Student: The target is a 2'-5' RNA ligase family protein from a Sphingomonas bacterium: MKNIVRVGGFVMERTILCHRLFWALVLRKPIDAQIINFTEEVAPGFPHMRKDRLHVTMGLIPDFPEDPVAPAAKVRGISDEITADPFEMIVDRLSGNGGTLALRPSRRIEGLFALRGQIVDVARRAGVALRQSFNPHITLAYRDGVPFTRTIEGFGWWVDELVLIHSLVGLTEHRILGRWPLRGRDDPQLSLF

The starting minibinder has 63 residues: MTRKELKKLVAEVIARGSDAFEEIAEKLSEDDAETFLEFLELMALMYGDGDDDEDAAAFLNSD

A model of the two together, with the target as the first chain:
């Protein structure tokens, strides 16, 4: 019901305009709350991301006009091939680019780019198109202002999970379609069958 | 309502999700709510509804 509202005698309804699939790193406790608290300090009074919408986009697949059931199954399958190690993500640069406020790494993070490389490789082998650019960041808020960048103390955490997100474009809703632990080669879990 | 106000309301929905849509739309006149929805749909189509925000920043900051 959250996408339907009554305004006087009229019913206003949001609809799904298209569908998007993308890989992402999602944030967990306590880093997600710490980032929200920081955002409230540095951008008071601006719309800021809800905690469960914080993410780092790792790869965007071009939009689908209809519910992408078969493409999603394919993308979930190729994601099983990812064998990246967990790594430390550090975001220590705060930037404004004229309409958003974002956290970014100030330095190249080898594990992050290794994971990106695997995503590109599995997508390419399966004929799954990806948008080419990769500018890792966490959007914090939508903020008018003069562009800037500055170094901050920042936030660091271990990244140990990749997710696949189905975005319902038009409803502003994310659904997690799959999760892949980044365990490296030392994972003792083996399927008996 | 003004374009500036409209852009701020749309940014609220993109950031907070569907809960913000309901809260905002209930307070608007019928005409303003229809305009809000149309602009929100345009922004979602152009900028991916908050999924990749680099392009949205350029638009939200435009004159």
């Amino acid at each position: 019901m959250k996408n339907i509202v009554r305004v006087g005698g009229f019913v206003m309804e949001r609809t799904i305009l298209c569908h998007r699939l993308f890989w992402a790193l999602v944030l967990r406790k306590p880093i997600d709350a710490q980032i929200i608290n920081f955002t409230e300090e540095v951008a008071p009074g601006f719309p800021h991301m809800r905690k469960d919408r914080l993410h780092v986009t790792m790869g965007l697949i071009p939009d689908f006009p209809e519910d992408p059931v078969a493409p999603a199954a394919k993308v979930r399958g190729i994601s099983d091939e990812i064998t990246a190690d967990p790594f430390e993500m550090i975001v220590d640069r705060l930037s404004g680019n004229g309409g958003t406020l974002a956290l970014r790494p100030s330095r190249r993070i080898e594990g992050l780019f290794a994971l990106r490389g695997q995503i590109v490789d599995v997508a390419r082998r399966a004929g799954v198109a990806l948008r080419q650019s990769f500018n890792p960041h966490i959007t914090l808020a939508y903020r008018d202002g003069v562009p800037f960048t500055r170094t901050i103390e920042g936030f660091g955490w271990w990244v140990d999970e990749l997710v696949l997100i189905h975005s319902l474009v038009g409803l502003t809703e994310h659904r997690i379609l799959g999760r892949w632990p980044l365990r490296g080669r030392d994972d003792p879990q083996l399927s008996l069958f | 309502m003004t374009r500036k106000e409209l852009k701020k309301l749309v940014a609220e929905v993109i950031a907070r999700g569907s809960d913000a849509f309901e809260e905002i739309a209930e307070k608007l006149s019928e005409d303003d709510a229809e305009t809000f929805l149309e602009f929100l749909e345009l922004m979602a189509l152009m900028y991916g509804d908050g999924d990749d925000d680099e392009d949205a920043a350029a638009f939200l900051n435009s004159d």

Where do they meet?

Tutor: Binder helix 1 lies against target P47 to R50 and Y142, while helices 2 and 3 cover strand residues including V5, M12 and L17. An acidic binder loop reaches target R20, H55 and T139. All structures here are computed, and every verdict on binding is a prediction from a modeled interface score.

Student: The starting design is our first reference. What do binder mutations A25W/E26I do?

Tutor: Both original residues touch target V5. The score is essentially unchanged, so the reference stays. W25 reaches target V7 and M12 too, but I26 makes little contact and binder D19 loses a salt bridge, perhaps offsetting that.

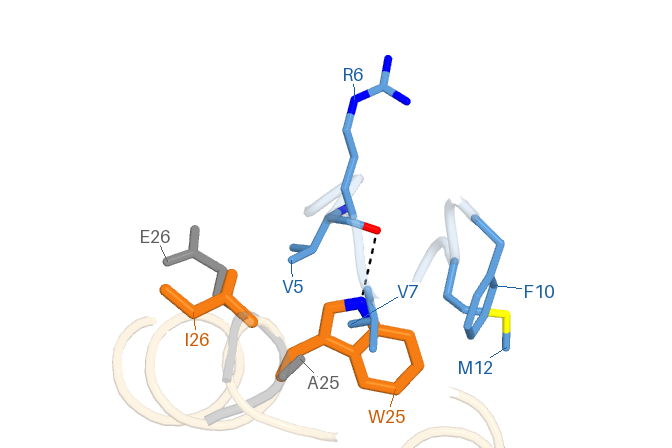
A25W/E26I near target V5, V7 and M12, with old side chains gray, new ones orange and target residues blue. Each close-up shows one of several predicted models, with close polar atoms joined by dashes; the text counts only contacts that most of the models share.

Student: What about K8Y/D51E?

Tutor: K8 grazes target G45 and P47; D51 pairs with target R20 and hydrogen-bonds to H55, T57 and S167. This is a predicted gain and becomes the reference. Y8 rests on P47, while the longer E51 keeps the salt bridge and fits against S167. Either could be responsible.

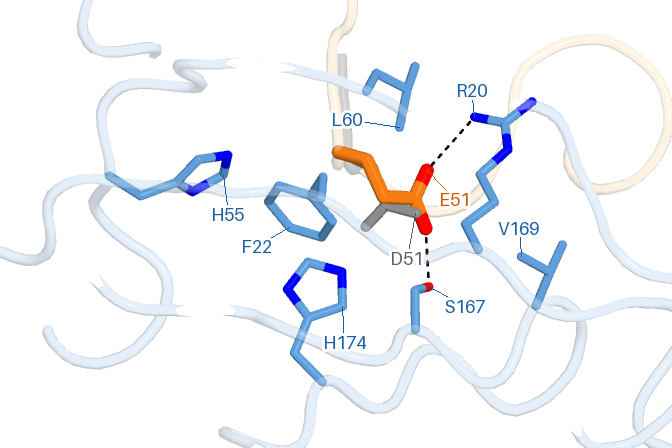
D51E among target R20, F22, H55 and S167.

Student: And A15W/E30W?

Tutor: A15 nestles against target M49 and Y142, and E30 against target F10. The variant is predicted to bind more weakly. Both tryptophans add contacts, but binder I14 loses Y142, suggesting that bulk disturbs the neighboring fit.

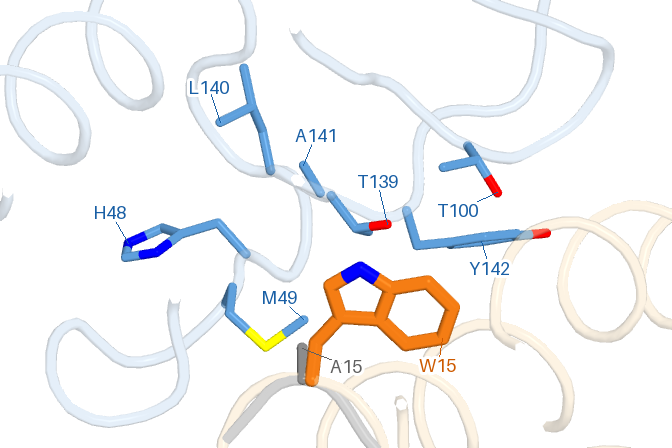
A15W beside target H48, M49 and Y142.

Student: How does G48R/D49V fare in the loop?

Tutor: G48 makes little contact, whereas D49 hydrogen-bonds to the target backbone at G170 and T172. The score stays about level, and neither is kept. V49 gives up those bonds and R48 approaches the like-charged target R131, so the contacts don't explain the tolerance.

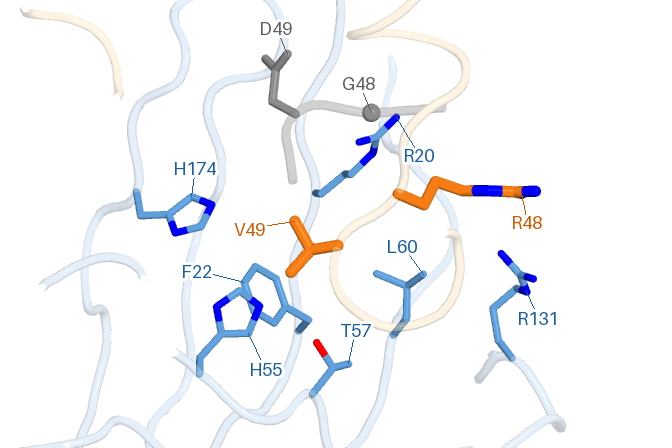
G48R/D49V near target R20, L60 and R131, with the old binder overlaid on the new pose.

Student: What happens with E26Q/A44R?

Tutor: E26 skims target R6 and V7; A44 skims target L17, V169 and G170. The predicted loss is large. R44 bonds to target G170 and T172, but binder V13 and S18 lose T172, so the arginine may displace more useful contacts.

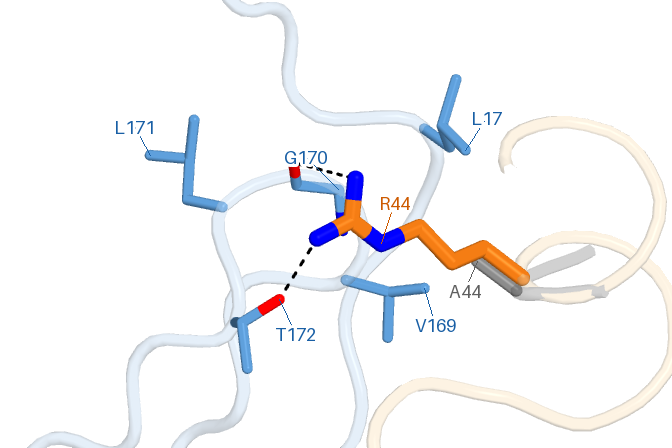
A44R near target L17, G170 and T172.

Student: And R16Q/S18P, where helix 1 gives way to helix 2?

Tutor: The original backbones bond to target R50 and T172, respectively. This pair is superior by the score and joins the reference. Q16 adds a bond to the target H48 backbone, and P18 leans on T172. Removing positive charge near R50 may help, as may proline steadying the helix's start.

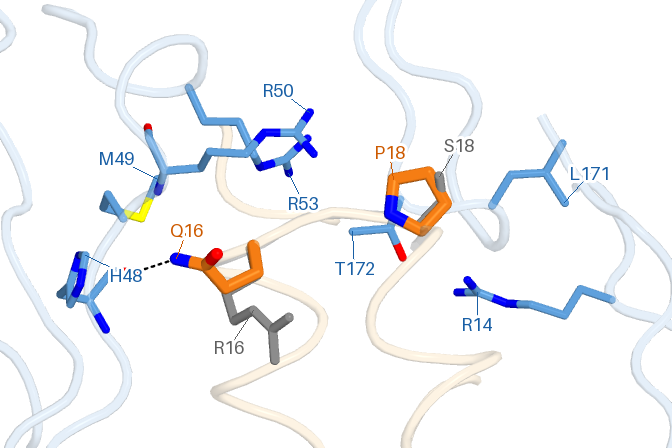
R16Q/S18P beside target H48, R50 and T172.

Student: What does Y8A/A15H/Q16Y do to helix 1?

Tutor: Together, the existing residues line target G45 through R50. There is a large predicted loss, with no reliable placement of the binder. Losing the tyrosine or crowding position 15 could contribute.

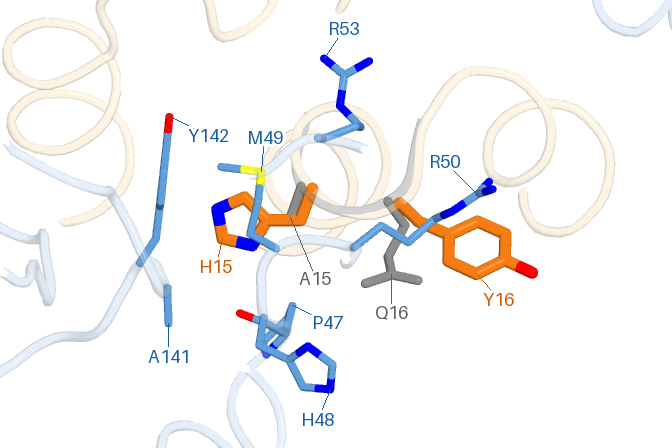
A15H/Q16Y with target H48, R50 and Y142.

Student: How about A15N/D49L/N61T?

Tutor: A15 touches target H48, M49 and Y142, D49 holds the target's T172 loop, and N61 meets target G98 and G99. Binding is predicted to be far weaker. The model settles on no dependable arrangement, leaving the cause unclear.

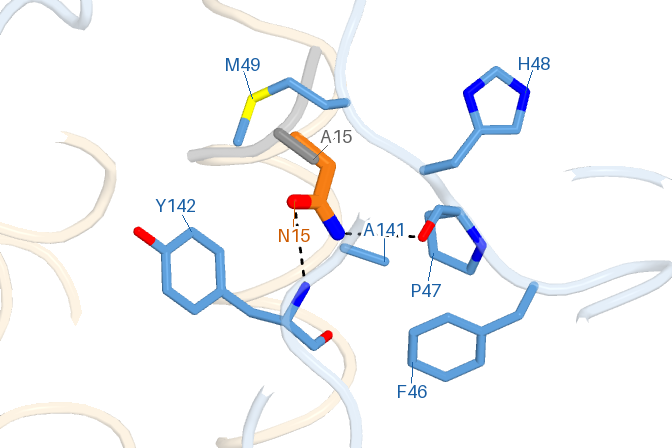
A15N with target H48, M49 and Y142.

Student: What comes of A33F/E41K/E51W?

Tutor: On the target, A33 meets M12, E41 meets L17, and E51 pairs with R20. The result is far inferior by the score. The binder shifts, and W51 lies against target Y142 instead. Losing the glutamate's polar network is a plausible cause, though not isolated.

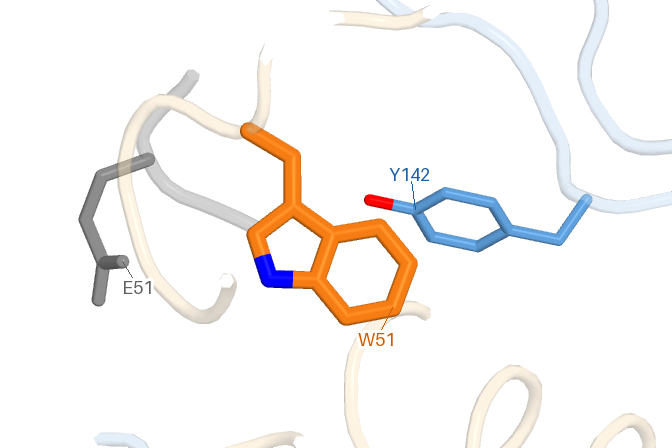
E51W by target Y142, with the old binder overlaid on the new pose.

Student: And D19E/A25V/Y47H?

Tutor: D19 lacks a consistent partner, A25 touches target V7, and Y47's backbone bonds to target R20. This variant is predicted to bind more tightly and becomes the reference. E19 forms a salt bridge with target R50, V25 adds target M12, and H47 keeps the backbone bond. The extra reach at 19 and 25 probably helps.

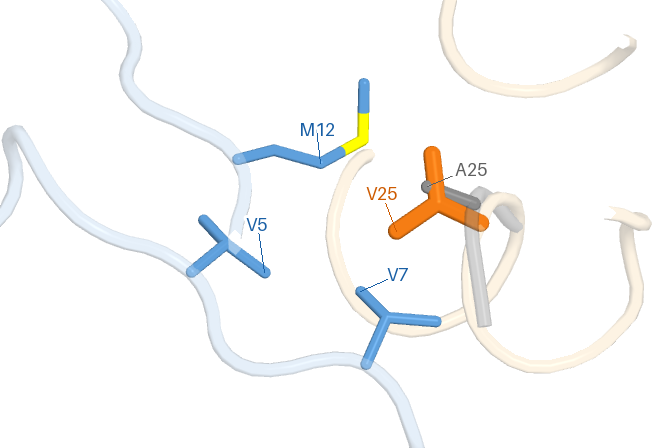
A25V near target V5, V7 and M12.

Student: What follows from V13H/D53V?

Tutor: V13 touches target T172, while D53 hydrogen-bonds to target T139 and Y142. A large predicted loss follows. H13 gains target R14, but valine's side chain cannot make D53's hydrogen bonds, which may outweigh that.

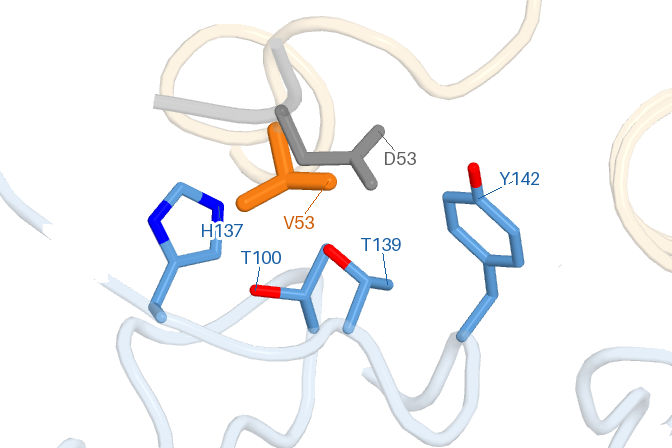
D53V among target T100, T139 and Y142.

Student: How does the round with E41A/E51D go?

Tutor: E41 lies along target L17, and E51 sits among target R20, F22 and S167. Predicted binding is much weaker. A41 nearly loses L17, while D51 retains the salt bridge. That casts suspicion on position 41, although shortening 51 may also cost something.

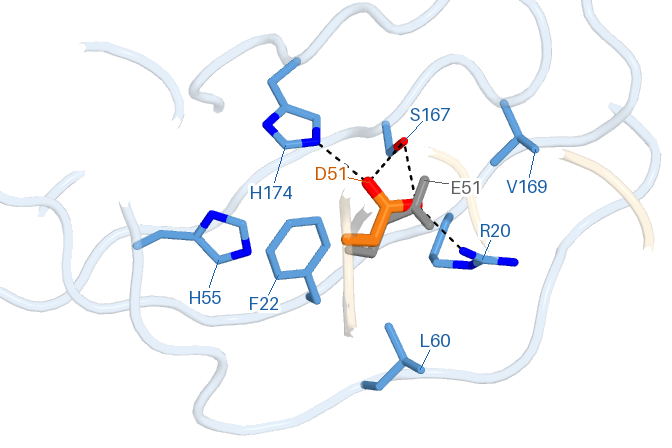
E51D beside target R20, F22 and S167.

Student: What about A33T/H47R?

Tutor: A33 contacts target F10 and M12; H47's backbone bonds to target R20. The score is roughly tied, so the reference stands. T33 trades F10 for target V7, and R47 meets target Y142, apparently an even exchange.

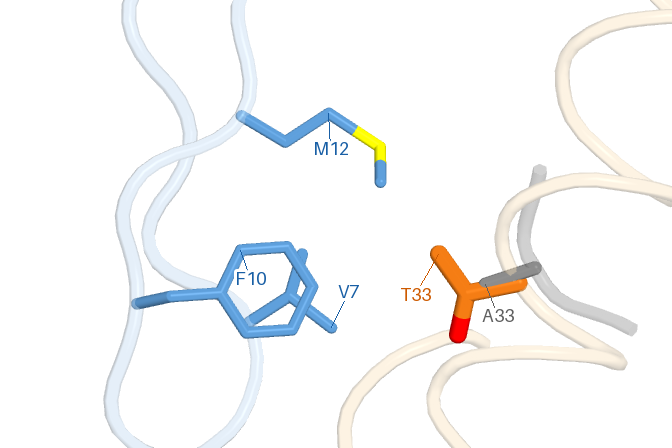
A33T near target V7, F10 and M12.

Student: And L45F/G48D/E54D?

Tutor: L45 touches target L17, G48 brushes target R20 and V169, and E54 bonds to target N135. The combination is inferior by the score. F45, D48 and D54 find target C18, S167 and N97, respectively, but the binder shifts and its D49 loses target R53. The rearrangement may cost more than it adds.

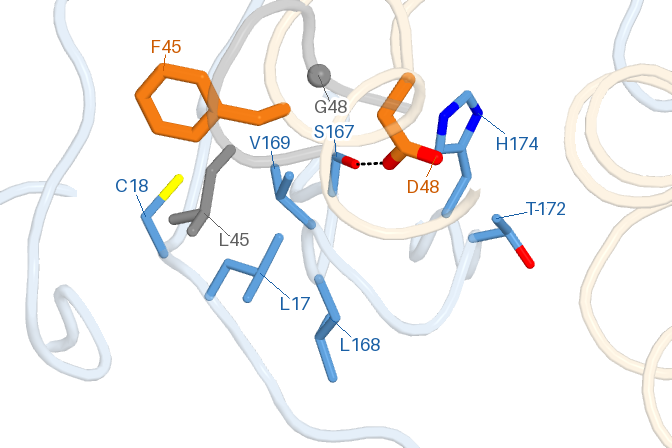
L45F/G48D near target C18, S167 and V169.

Student: What do A15S/D53N do?

Tutor: A15 fits against target H48, M49 and Y142; D53 bonds to target T139 and Y142. They bring a predicted loss. Those contacts survive and S15 adds a hydrogen bond, so contacts alone don't explain it. Burying a hydroxyl or removing a charge might.

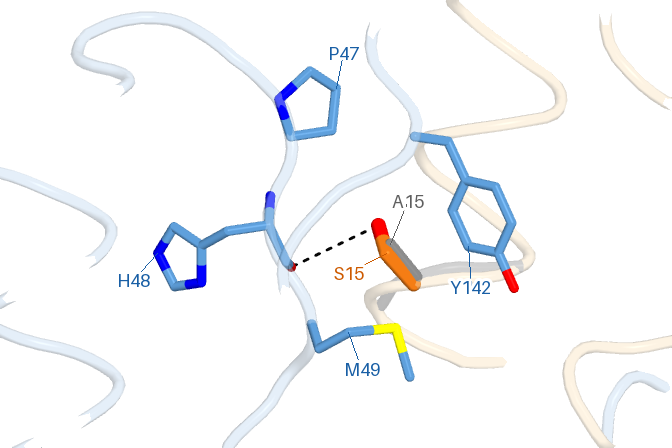
A15S beside target H48, M49 and Y142.

Student: How about A15L/G17W/E54S?

Tutor: A15 occupies that same niche, G17 lightly touches target R50, R53 and T172, and E54 bonds to target N135. The predicted loss is large, and no trustworthy pose emerges. Crowding around the end of helix 1 is one possibility.

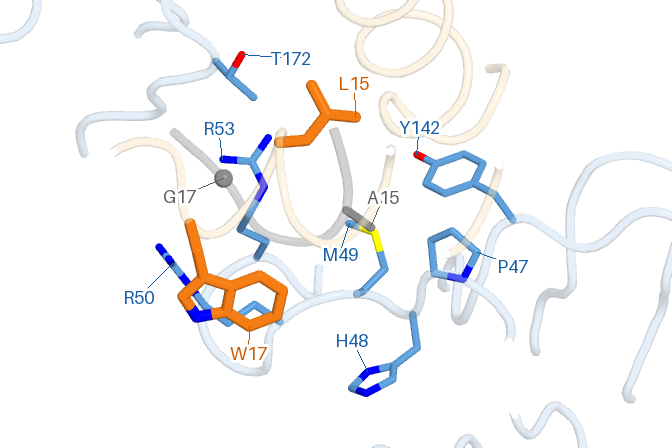
A15L/G17W overlaid on the earlier pose, near target M49, R50 and Y142.

Student: And A44S/E54D?

Tutor: A44 sits loosely by target L17, V169 and G170, and E54 meets target N135. Tighter binding is predicted, making this the reference. S44 remains peripheral, while D54 keeps N135 and adds a salt bridge to target R104. That bridge may explain the gain; it did not appear when E54D accompanied L45F/G48D.

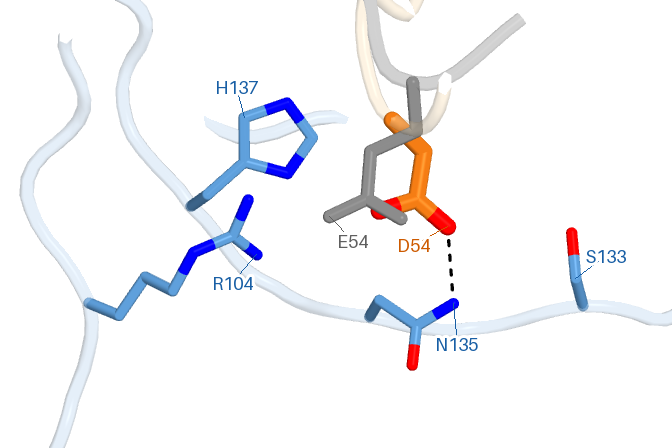
E54D near target R104 and N135.

Student: What happens with A33M/E41D?

Tutor: A33 rests against target F10 and M12, and E41 against target L17. This is far inferior by the score. M12 and L17 stay in contact, but the binder shifts and loses some helix 2 contacts. Either size change could upset how helix 3 sits.

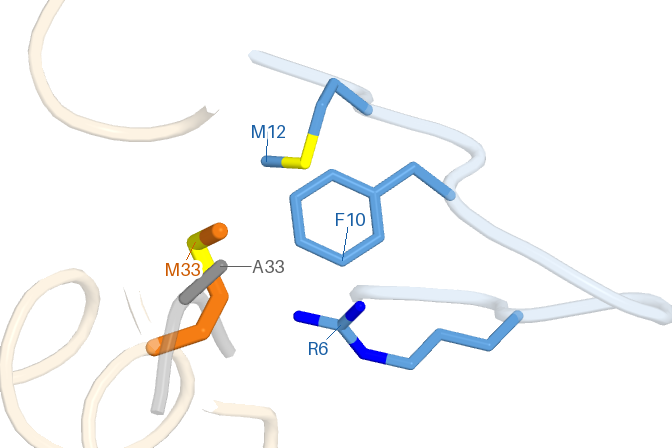
A33M near target F10 and M12.

Student: Which design comes out best overall?

Tutor: The one carrying K8Y/R16Q/S18P/D19E/A25V/A44S/Y47H/D51E/E54D, predicted to bind far more tightly than the start: MTRKELKYLVAEVIAQGPEAFEEIVEKLSEDDAETFLEFLELMSLMHGDGEDDDDAAAFLNSD

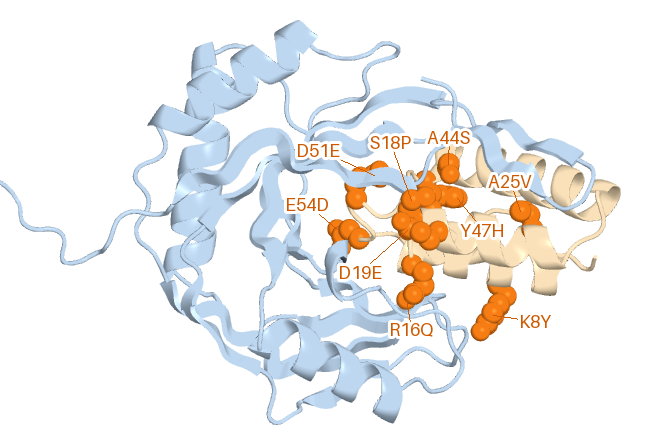
The final complex, with the target pale blue, the binder pale orange and changed side chains as orange spheres.

Student: What does this target want from a binder?

Tutor: The predictions favor an acidic binder loop: E51 facing target R20, D53 bonding to target T139 and Y142, and D54 reaching target R104. Along the target's G45 to R50 stretch, they favor binder residues that are aromatic at 8, tiny at 15, neutral and polar at 16, and acidic at 19. Modest nonpolar side chains suit binder 18, against target T172, and 25, against target V7 and M12.

They argue against replacing binder A15 or E41, stripping the acids from 51 or 53, and adding bulk at 33 or 44. Mutations always come in groups here, so each preference is an inference. Broadly, the predictions favor small extensions that preserve the existing fit over extra contacts that move the binder.